# Antibody side chains at the surface of LuxU

The starting design is an antibody Fv that sits across helices of LuxU, a Vibrio phosphorelay protein, and reaches the loop near its C terminus. All structures and binding changes here are computed predictions, not experimental observations.

Target sequence: MEIEAFVDESILTQMIKDTSADVIPILIDHYLEESQLRLNNIDLALSDKNLEQLEFETHTLGSSALALGNHVLSRSAREIERLCLEGKPEQAFEKVDSLQNVARKSLSAISLRKELGFSESSS

Starting design: VH: QVQLVQSGAEVKKPGSSVKVSCKASGGTLGTSPVSWVRQAPGQGLEYLGYIDAFNNDANYNEKFKGRVTITADKSTSTAYMELSSLRSEDTAVYYCARNEYSSSSSGQIKSVWGQGTMVTVSS VL: DVVMTQSPLSLPVTLGQPASISCRSSQSLLSSSGDNQLNWFQQRPGQSPRRLIYKASNRDSGVPDRFSGSGSGTDFTLKISRVEAEDVGVYYCMQVLYLPFTFGQGTKLEIK

Folding the sequences together gives this model.
């Protein structure tokens, strides 16, 4: 059950209602590319011990993941953001490896979900 | 319109390896995953795994764990599947496949398959 | 792994008559969102497979409307309302809910 563990279908269903089924794959493609950029920058922030950058990147990733239905990834990113905001840098940096693993699984799941296809909401 | 063009047929001895290429002609690999499927002579279809081209992360059918490696090269728009420790039961046609989204209708999905690569394993 | 069982395995049909192919899965393919994650493929003689149906009942682009899919949970059906000569080939169902994805054994459709 790998796909459903990392993708909240109800978010995708609502997005179809708000836009159309044919827009969703385009939004997911953009999200995949942007998320990989965020994750690369998170690794750089860890390497540089840059807490401000880590906070920014995890906030951005957490927001976009939530919007696209990657709910587990969003929670993981927001946990690191919260630790940054609370002034707990060592705890925040320690969780980056876990975030990267969750992200790998989450992005693969939504990429695969896109390939299964979308249809308009029933009227 | 993108086509998937695979490398030519191969004859291999047991215990050796084979690497099949799958080139996206008329376009790029994009962000869609590339799947690999095989078909033994006179038999049905068997799923091997896929690769997410946006980050080069692969997922494998556990049946082939340790023997299959799937990679992609964005610069040449080519995906690869390598199967090692070949056995006679690995004799099959190997296919690559992905989805293509129409540029004139962003919600339309079309399944695109390579022409297949016959791999024969015999002493 | 999820086992997919097709019936019949061989299906001789008279031109212009309907055809029906059954596919049963060892586990429900109904996702938590209410979608059935079952695809149908056609493989004409000497050709690569081609997807006909996704999510149990949705036709791929360019697939004639004489092809229809139905079913839910563990039991699925592909129907061809009026078989044409070009429909000769092997038909596979494929579940796409649980990794690894798995196919049925195939149903060979022939004109008698």
């Amino acid at each position: 059950m790998e796909i459903e563990a990392f993708v909240d279908e109800s978010i995708l269903t609502q997005m179809i209602k708000d836009t159309s089924a044919d827009v969703i794959p385009i939004l997911i493609d953009h999200y995949l590319e942007e998320s990989q950029l965020r994750l690369n920058n998170i690794d750089l922030a860890l390497s540089d011990k840059n807490l401000e950058q880590l906070e920014f990147e995890t906030h951005t990733l957490g927001s976009s993941a939530l919007a696209l239905g990657n709910h587990v990834l969003s929670r993981s990113a927001r946990e690191i953001e919260r630790l940054c905001l609370e002034g707990k840098p060592e705890q925040a940096f320690e969780k980056v490896d876990s975030l990267q693993n969750v992200a790998r699984k989450s992005l693969s799941a939504i990429s695969l979900r896109k390939e299964l296809g979308f249809s308009e909401s029933s009227s | 319109q993108v086509q998937l063009v695979q490398s030519g047929a191969e004859v291999k001895k047991p215990g050796s390896s084979v690497k099949v290429s799958c080139k996206a002609s008329g376009g790029t690999l994009g962000t869609s995953p590339v799947s690999w499927v095989r078909q033994a002579p006179g038999q049905g279809l068997e799923y091997l795994g896929y690769i997410d081209a946006f980050n080069n992360d692969a997922n494998y059918n556990e049946k082939f764990k340790g023997r299959v490696t799937i990679t992609a090269d964005k610069s040449t728009s080519t995906a690869y599947m390598e199967l090692s420790s070949l056995r006679s039961e690995d004799t099959a046609v190997y296919y690559c496949a992905r989805n293509e989204y129409s540029s004139s209708s962003s919600g339309q999905i079309k399944s695109v398959w390579g022409q297949g690569t016959m791999v024969t394993v015999s002493s | 792994d999820v086992v997919m069982t097709q019936s019949p395995l061989s299906l001789p049909v008279t031109l212009g008559q309907p055809a029906s192919i059954s596919c049963r899965s060892s586990q429900s393919l109904l996702s938590s969102s209410g979608d059935n994650q079952l695809n149908w493929f056609q493989q004409r003689p000497g050709q690569s497979p081609r997807r006909l149906i996704y999510k149990a009942s949705n036709r791929d682009s360019g697939v004639p409307d004489r092809f229809s899919g139905s079913g839910s949970g563990t039991d699925f059906t592909l129907k061809i309302s009026r078989v044409e000569a070009e429909d000769v080939g092997v038909y596979y169902c494929m579940q796409v809910l649980y990794l690894p994805f798995t196919f049925g054994q195939g149903t060979k459709l022939e004109i008698k």

Binder residues carry H: (heavy chain) or L: (light chain), and unprefixed residues belong to LuxU. Numbering is sequential along each chain.

In CDR-H2, H:F54 lies against L32 and L107, while H:D52 hydrogen-bonds to S108 and S111. H:S32, H:P33 and H:N99 gather around E115. The light chain meets E4, E9, L112, L116 and G117. Each design is built from, and compared with, the best so far, called the parent sequence.

## The heavy chain near D22 and E115

For H:S106→P, in which direction, if any, does binding change?

Predicted binding improves. The CDR-H3 serine only grazes D22, whereas proline rests against D22 and I26, and the backbone of H:G107 gains a hydrogen bond to D22. The ring may both add nonpolar contact and steady the loop. This swap is kept.

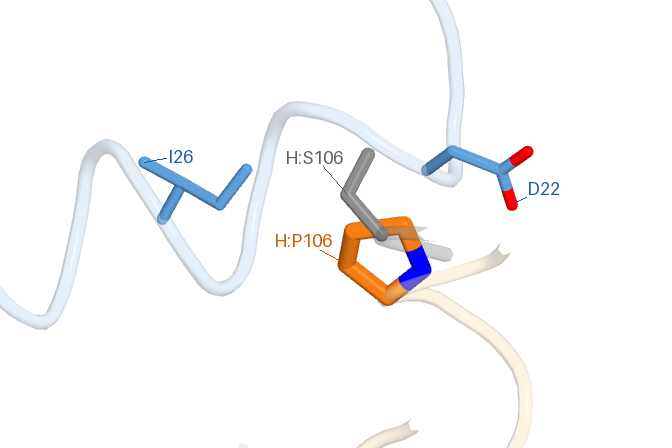
H:S106→P beside D22 and I26, with the old side chain gray, the new one orange and target residues blue. In every panel, a dashed line is a polar contact in that particular model; the description keeps to bonds found in a majority of the models.

How would H:S32→G + H:P33→K change the interaction?

It would weaken greatly, according to the prediction. In the parent sequence, this CDR-H1 serine brushes K114 and E115, and the proline leans on E115. The variant cannot be placed reliably. Losing proline while adding glycine may loosen the loop, but neither swap can be blamed separately.

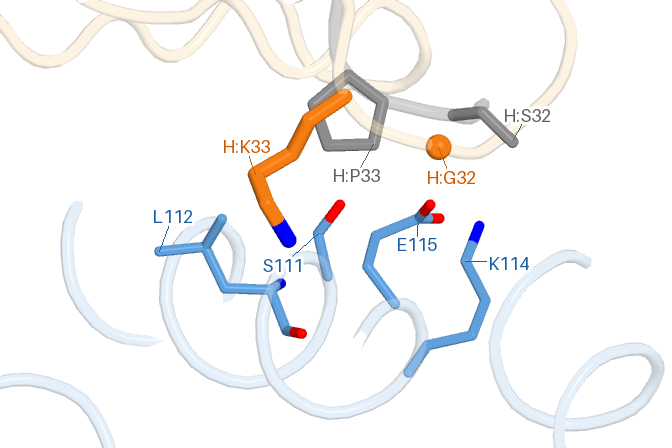
H:S32→G + H:P33→K laid onto the parent pose, near S111, L112, K114 and E115.

## CDR-L3 and CDR-H2

What does L:L99→W do to affinity?

It lowers predicted affinity. Leucine makes glancing contact with E2, and tryptophan finds no lasting partner. Elsewhere, H:T31 and H:S32 gain contacts while H:N55 loses Q36. The extra bulk seems to offer nothing here, though the contacts do not clearly explain the decline.

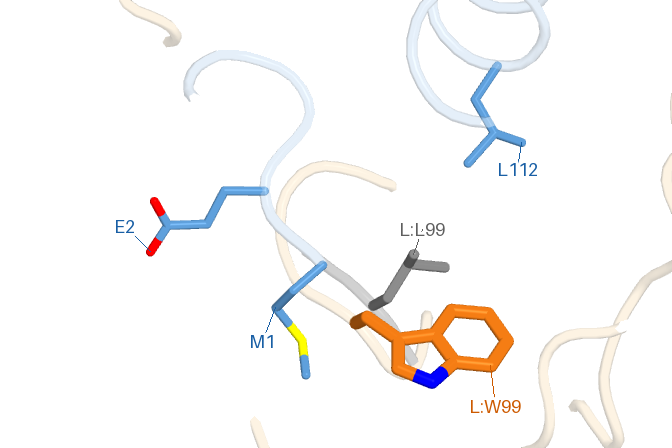
L:L99→W with M1, E2 and L112.

Which direction does binding move with H:N55→Y?

Sharply downward, in the model. Asparagine sits against Q36, but the tyrosine variant has no dependable binding arrangement. A large ring may be hard to accommodate among the parent sequence's side chains, which include H:F54 next door.

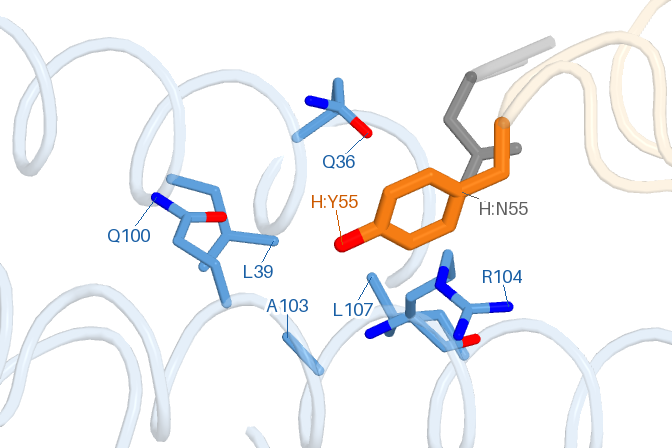
H:N55→Y with Q36, L39, R104 and L107.

For L:Y98→H, which way does binding shift, if at all?

Predicted binding deteriorates severely. This CDR-L3 tyrosine contacts M1, and with histidine the binder's placement becomes uncertain. The smaller, more polar ring may cover methionine less well or give its own loop less support.

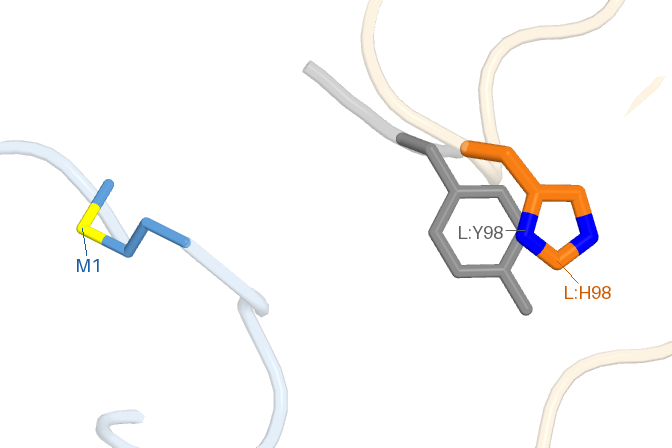
L:Y98→H beside M1.

## CDR-H1 and CDR-H3

How would H:P33→R + H:S105→Y alter the interaction?

The modelled interaction would be much weaker. Proline originally meets E115 and serine skims D22, but no trustworthy pose emerges for their replacements. As with lysine earlier, a positive residue near E115 does not guarantee a salt bridge. The site may need compact proline, although both designs include a second swap.

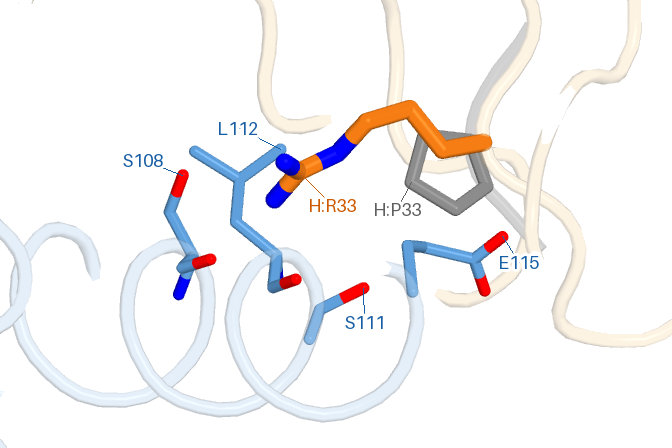
H:P33→R laid onto the parent pose, near S108, S111, L112 and E115.

What does H:N99→G do to the binder's affinity?

It lowers computed affinity drastically. Asparagine hydrogen-bonds to both the backbone and side chain of E115. Glycine has no side chain to offer, and the variant finds no convincing position. The amide probably anchors CDR-H3, and added flexibility may compound its loss.

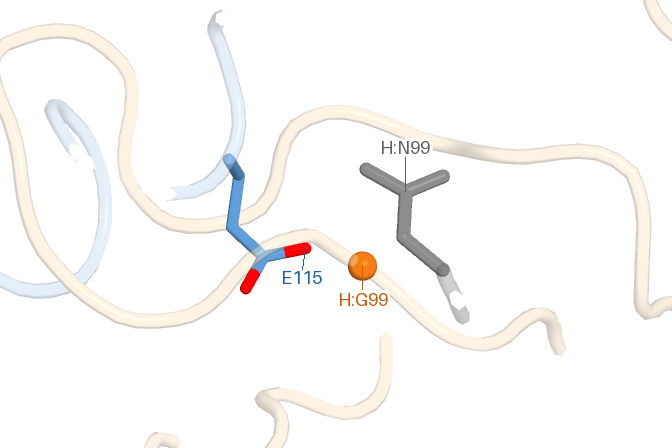
H:N99→G laid onto the parent pose, beside E115.

## Near the two ends of LuxU

Which way does binding move with L:S32→R?

Upward, by prediction. This CDR-L1 serine contacts E4 and bonds to it through its own backbone. Arginine stays against E4 and forms a salt bridge, a plausible source of the gain on this acidic patch. Heavy-chain contacts also shift, with H:T31 gaining L32 and H:Y50 losing its bond to S108. The swap joins the parent sequence.

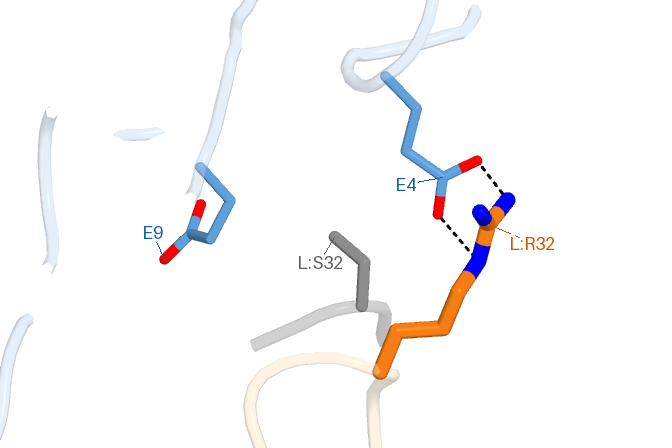
L:S32→R with E4 and E9.

For H:I109→L, what is the direction of any change in binding?

Modelled binding deteriorates. The CDR-H3 isoleucine has no consistent target contact, while leucine reaches E115 and G117. Some hydrogen bonds appear elsewhere, but H:N55 and H:D57 lose theirs to S108. New local contact need not benefit the whole interface.

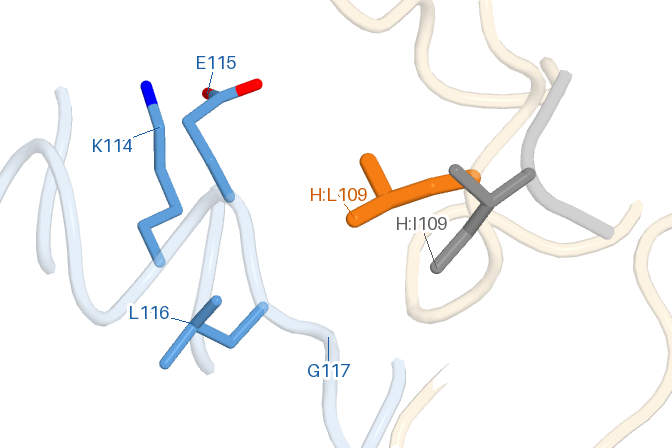
H:I109→L near E115 and G117, with the parent laid onto the new pose.

How would H:G107→H + L:K55→N + L:L99→M affect the interaction?

It is predicted to weaken greatly. Histidine bonds to D22, which glycine only brushes. Asparagine retains lysine's hydrogen bonds to S119 and the G117 backbone but loses its close fit against G117. Methionine gives up leucine's faint contact with M1. Meanwhile, H:N55 loses its bond to S108 and H:Y101 its bond to E115. These losses may outweigh the gains, but no single swap is isolated.

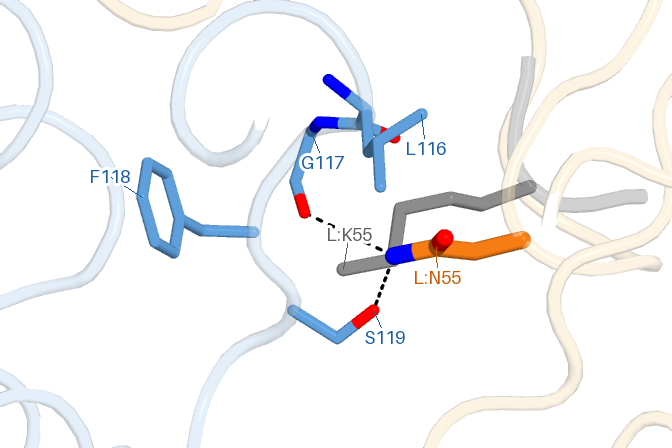
L:K55→N with L116, G117, F118 and S119.

## CDR-H2 and the surrounding loops

What does H:F54→A + H:N55→G + H:G107→F do to affinity?

It cuts expected affinity steeply. The swaps remove a ring touching L32, L107 and S111 and an amide bonded to S108, while adding bulk near D22. The resulting complex is too uncertain to read. Lost hydrophobic coverage is one possible cause among several.

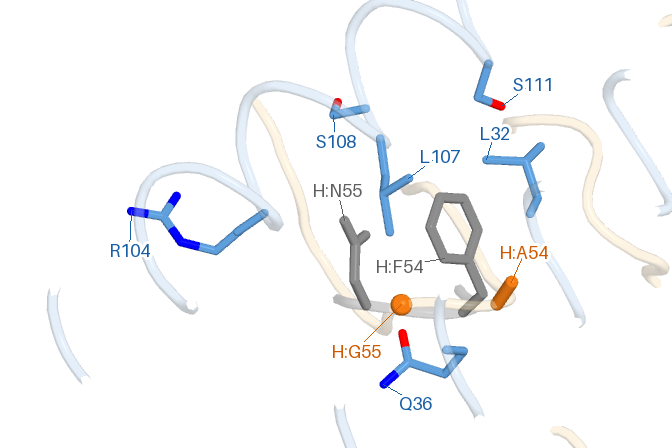
H:F54→A + H:N55→G with L32, Q36, L107, S108 and S111.

Which direction does binding take with L:S31→A?

Downward, in the calculation. Serine has no stable target contact, and alanine just reaches E4. Elsewhere, new hydrogen bonds form, but H:T31 loses L32, H:F54 loses S111 and H:N55 loses its bond to S108. The local contacts leave this outcome unexplained.

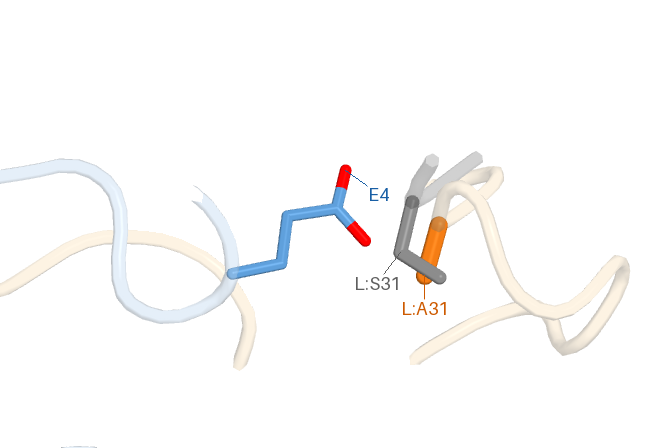
L:S31→A near E4, with the parent laid onto the new pose.

For H:D52→L + H:I109→L + L:S31→A, which way does binding change, if at all?

Predicted binding improves. H:L52 trades aspartate's hydrogen bonds to S108 and S111 for a snug contact with S108. H:L109 reaches G117, L:A31 grazes E4, and H:P33 gains L112. Since the latter two swaps each hurt alone, the benefit seems to involve H:D52→L, though possibly only in this combination. Leucine may avoid the cost of partly burying a charge. All three carry forward.

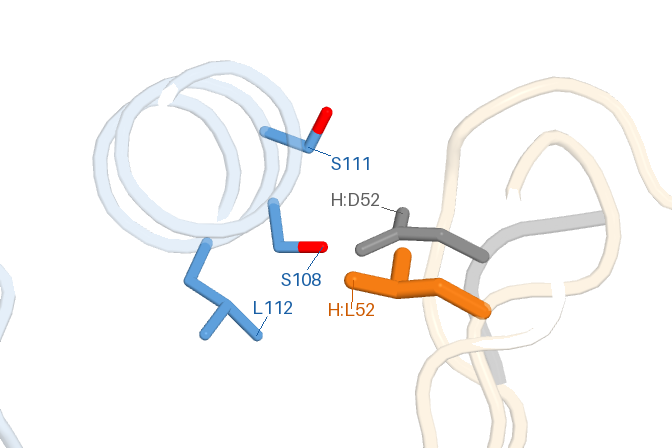
H:D52→L with S108, S111 and L112.

How would H:F54→L + L:N58→T change the interaction?

It would strengthen it, the model predicts. Leucine keeps phenylalanine's contacts with L32 and Q36 while releasing L107 and S111. In CDR-L2, threonine drops asparagine's marginal contact with S119. H:T31 gains E33 and H:P33 gains S111, although H:D57 loses a salt bridge to R104. A smaller hydrophobic residue may let nearby loops settle, but the two swaps cannot be separated. Both are kept.

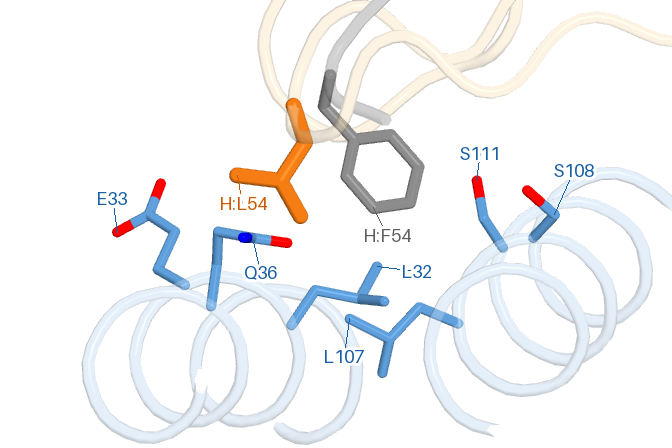
H:F54→L with L32, E33, Q36, L107 and S111.

What does H:Y50→L + H:N55→Y + L:L99→F do to affinity?

It lowers predicted affinity. H:L50 preserves contact with L112. Where asparagine makes only light contacts, H:Y55 nestles among L32, Q36, L39 and L107 and hydrogen-bonds to the target backbone, so tyrosine can fit in this setting. However, L:F99 has less contact with M1 than leucine does, and bonds from H:S32 to K114 and from L:R32 to the E4 backbone disappear. Filling one site may come at the expense of others.

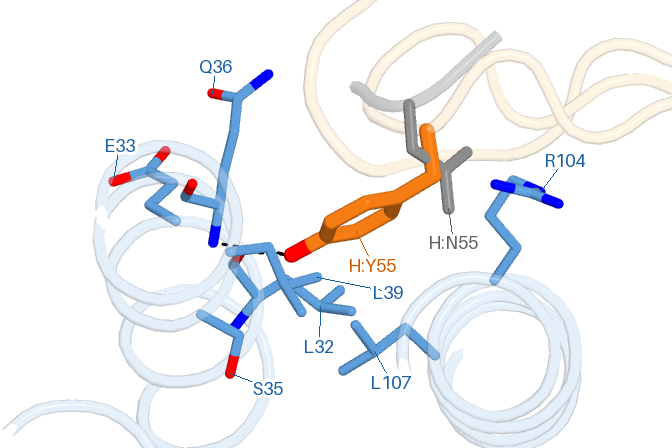
H:N55→Y with L32, Q36, L39 and L107.

## The whole interface

The best design carries H:D52→L + H:F54→L + H:S106→P + H:I109→L + L:S31→A + L:S32→R + L:N58→T. It is predicted to bind far better than the starting design, with a confidently modelled interface.

Final sequence: VH: QVQLVQSGAEVKKPGSSVKVSCKASGGTLGTSPVSWVRQAPGQGLEYLGYILALNNDANYNEKFKGRVTITADKSTSTAYMELSSLRSEDTAVYYCARNEYSSSSPGQLKSVWGQGTMVTVSS VL: DVVMTQSPLSLPVTLGQPASISCRSSQSLLARSGDNQLNWFQQRPGQSPRRLIYKASTRDSGVPDRFSGSGSGTDFTLKISRVEAEDVGVYYCMQVLYLPFTFGQGTKLEIK

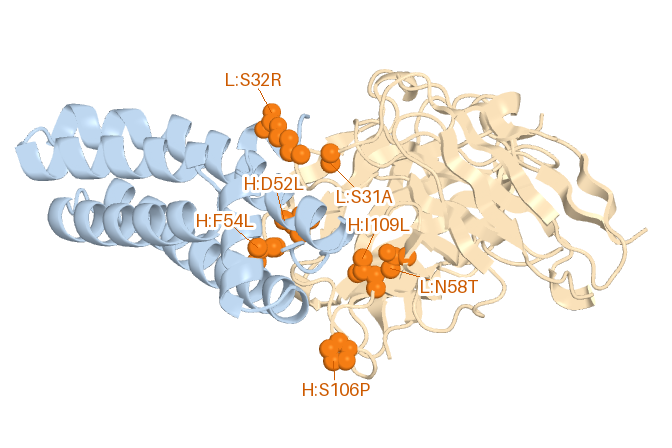
The final complex, with LuxU pale blue, the binder pale orange and side chains that differ from the start as orange spheres.

The predictions favor compact residues around K114 and E115: hydrogen-bonding H:T31, H:S32 and H:N99, with rigid H:P33 and the ring of H:Y101 alongside. Along the helices they favor moderately sized hydrophobic residues, H:L52 by S111 and H:L54 by L32 and Q36, though both arrive with other swaps. H:Y50 covers L112 and L:V96 covers L116. The clearest individual gains are proline at H:106 near D22 and arginine at L:32 opposite E4.

They also favor keeping L:Y98 and L:L99 near the N terminus and, less certainly, L:K55 by the C-terminal loop. They argue against removing the H:N99 amide, placing tyrosine at H:55 or large rings at L:99, and, on evidence from paired swaps, putting long basic side chains at H:33.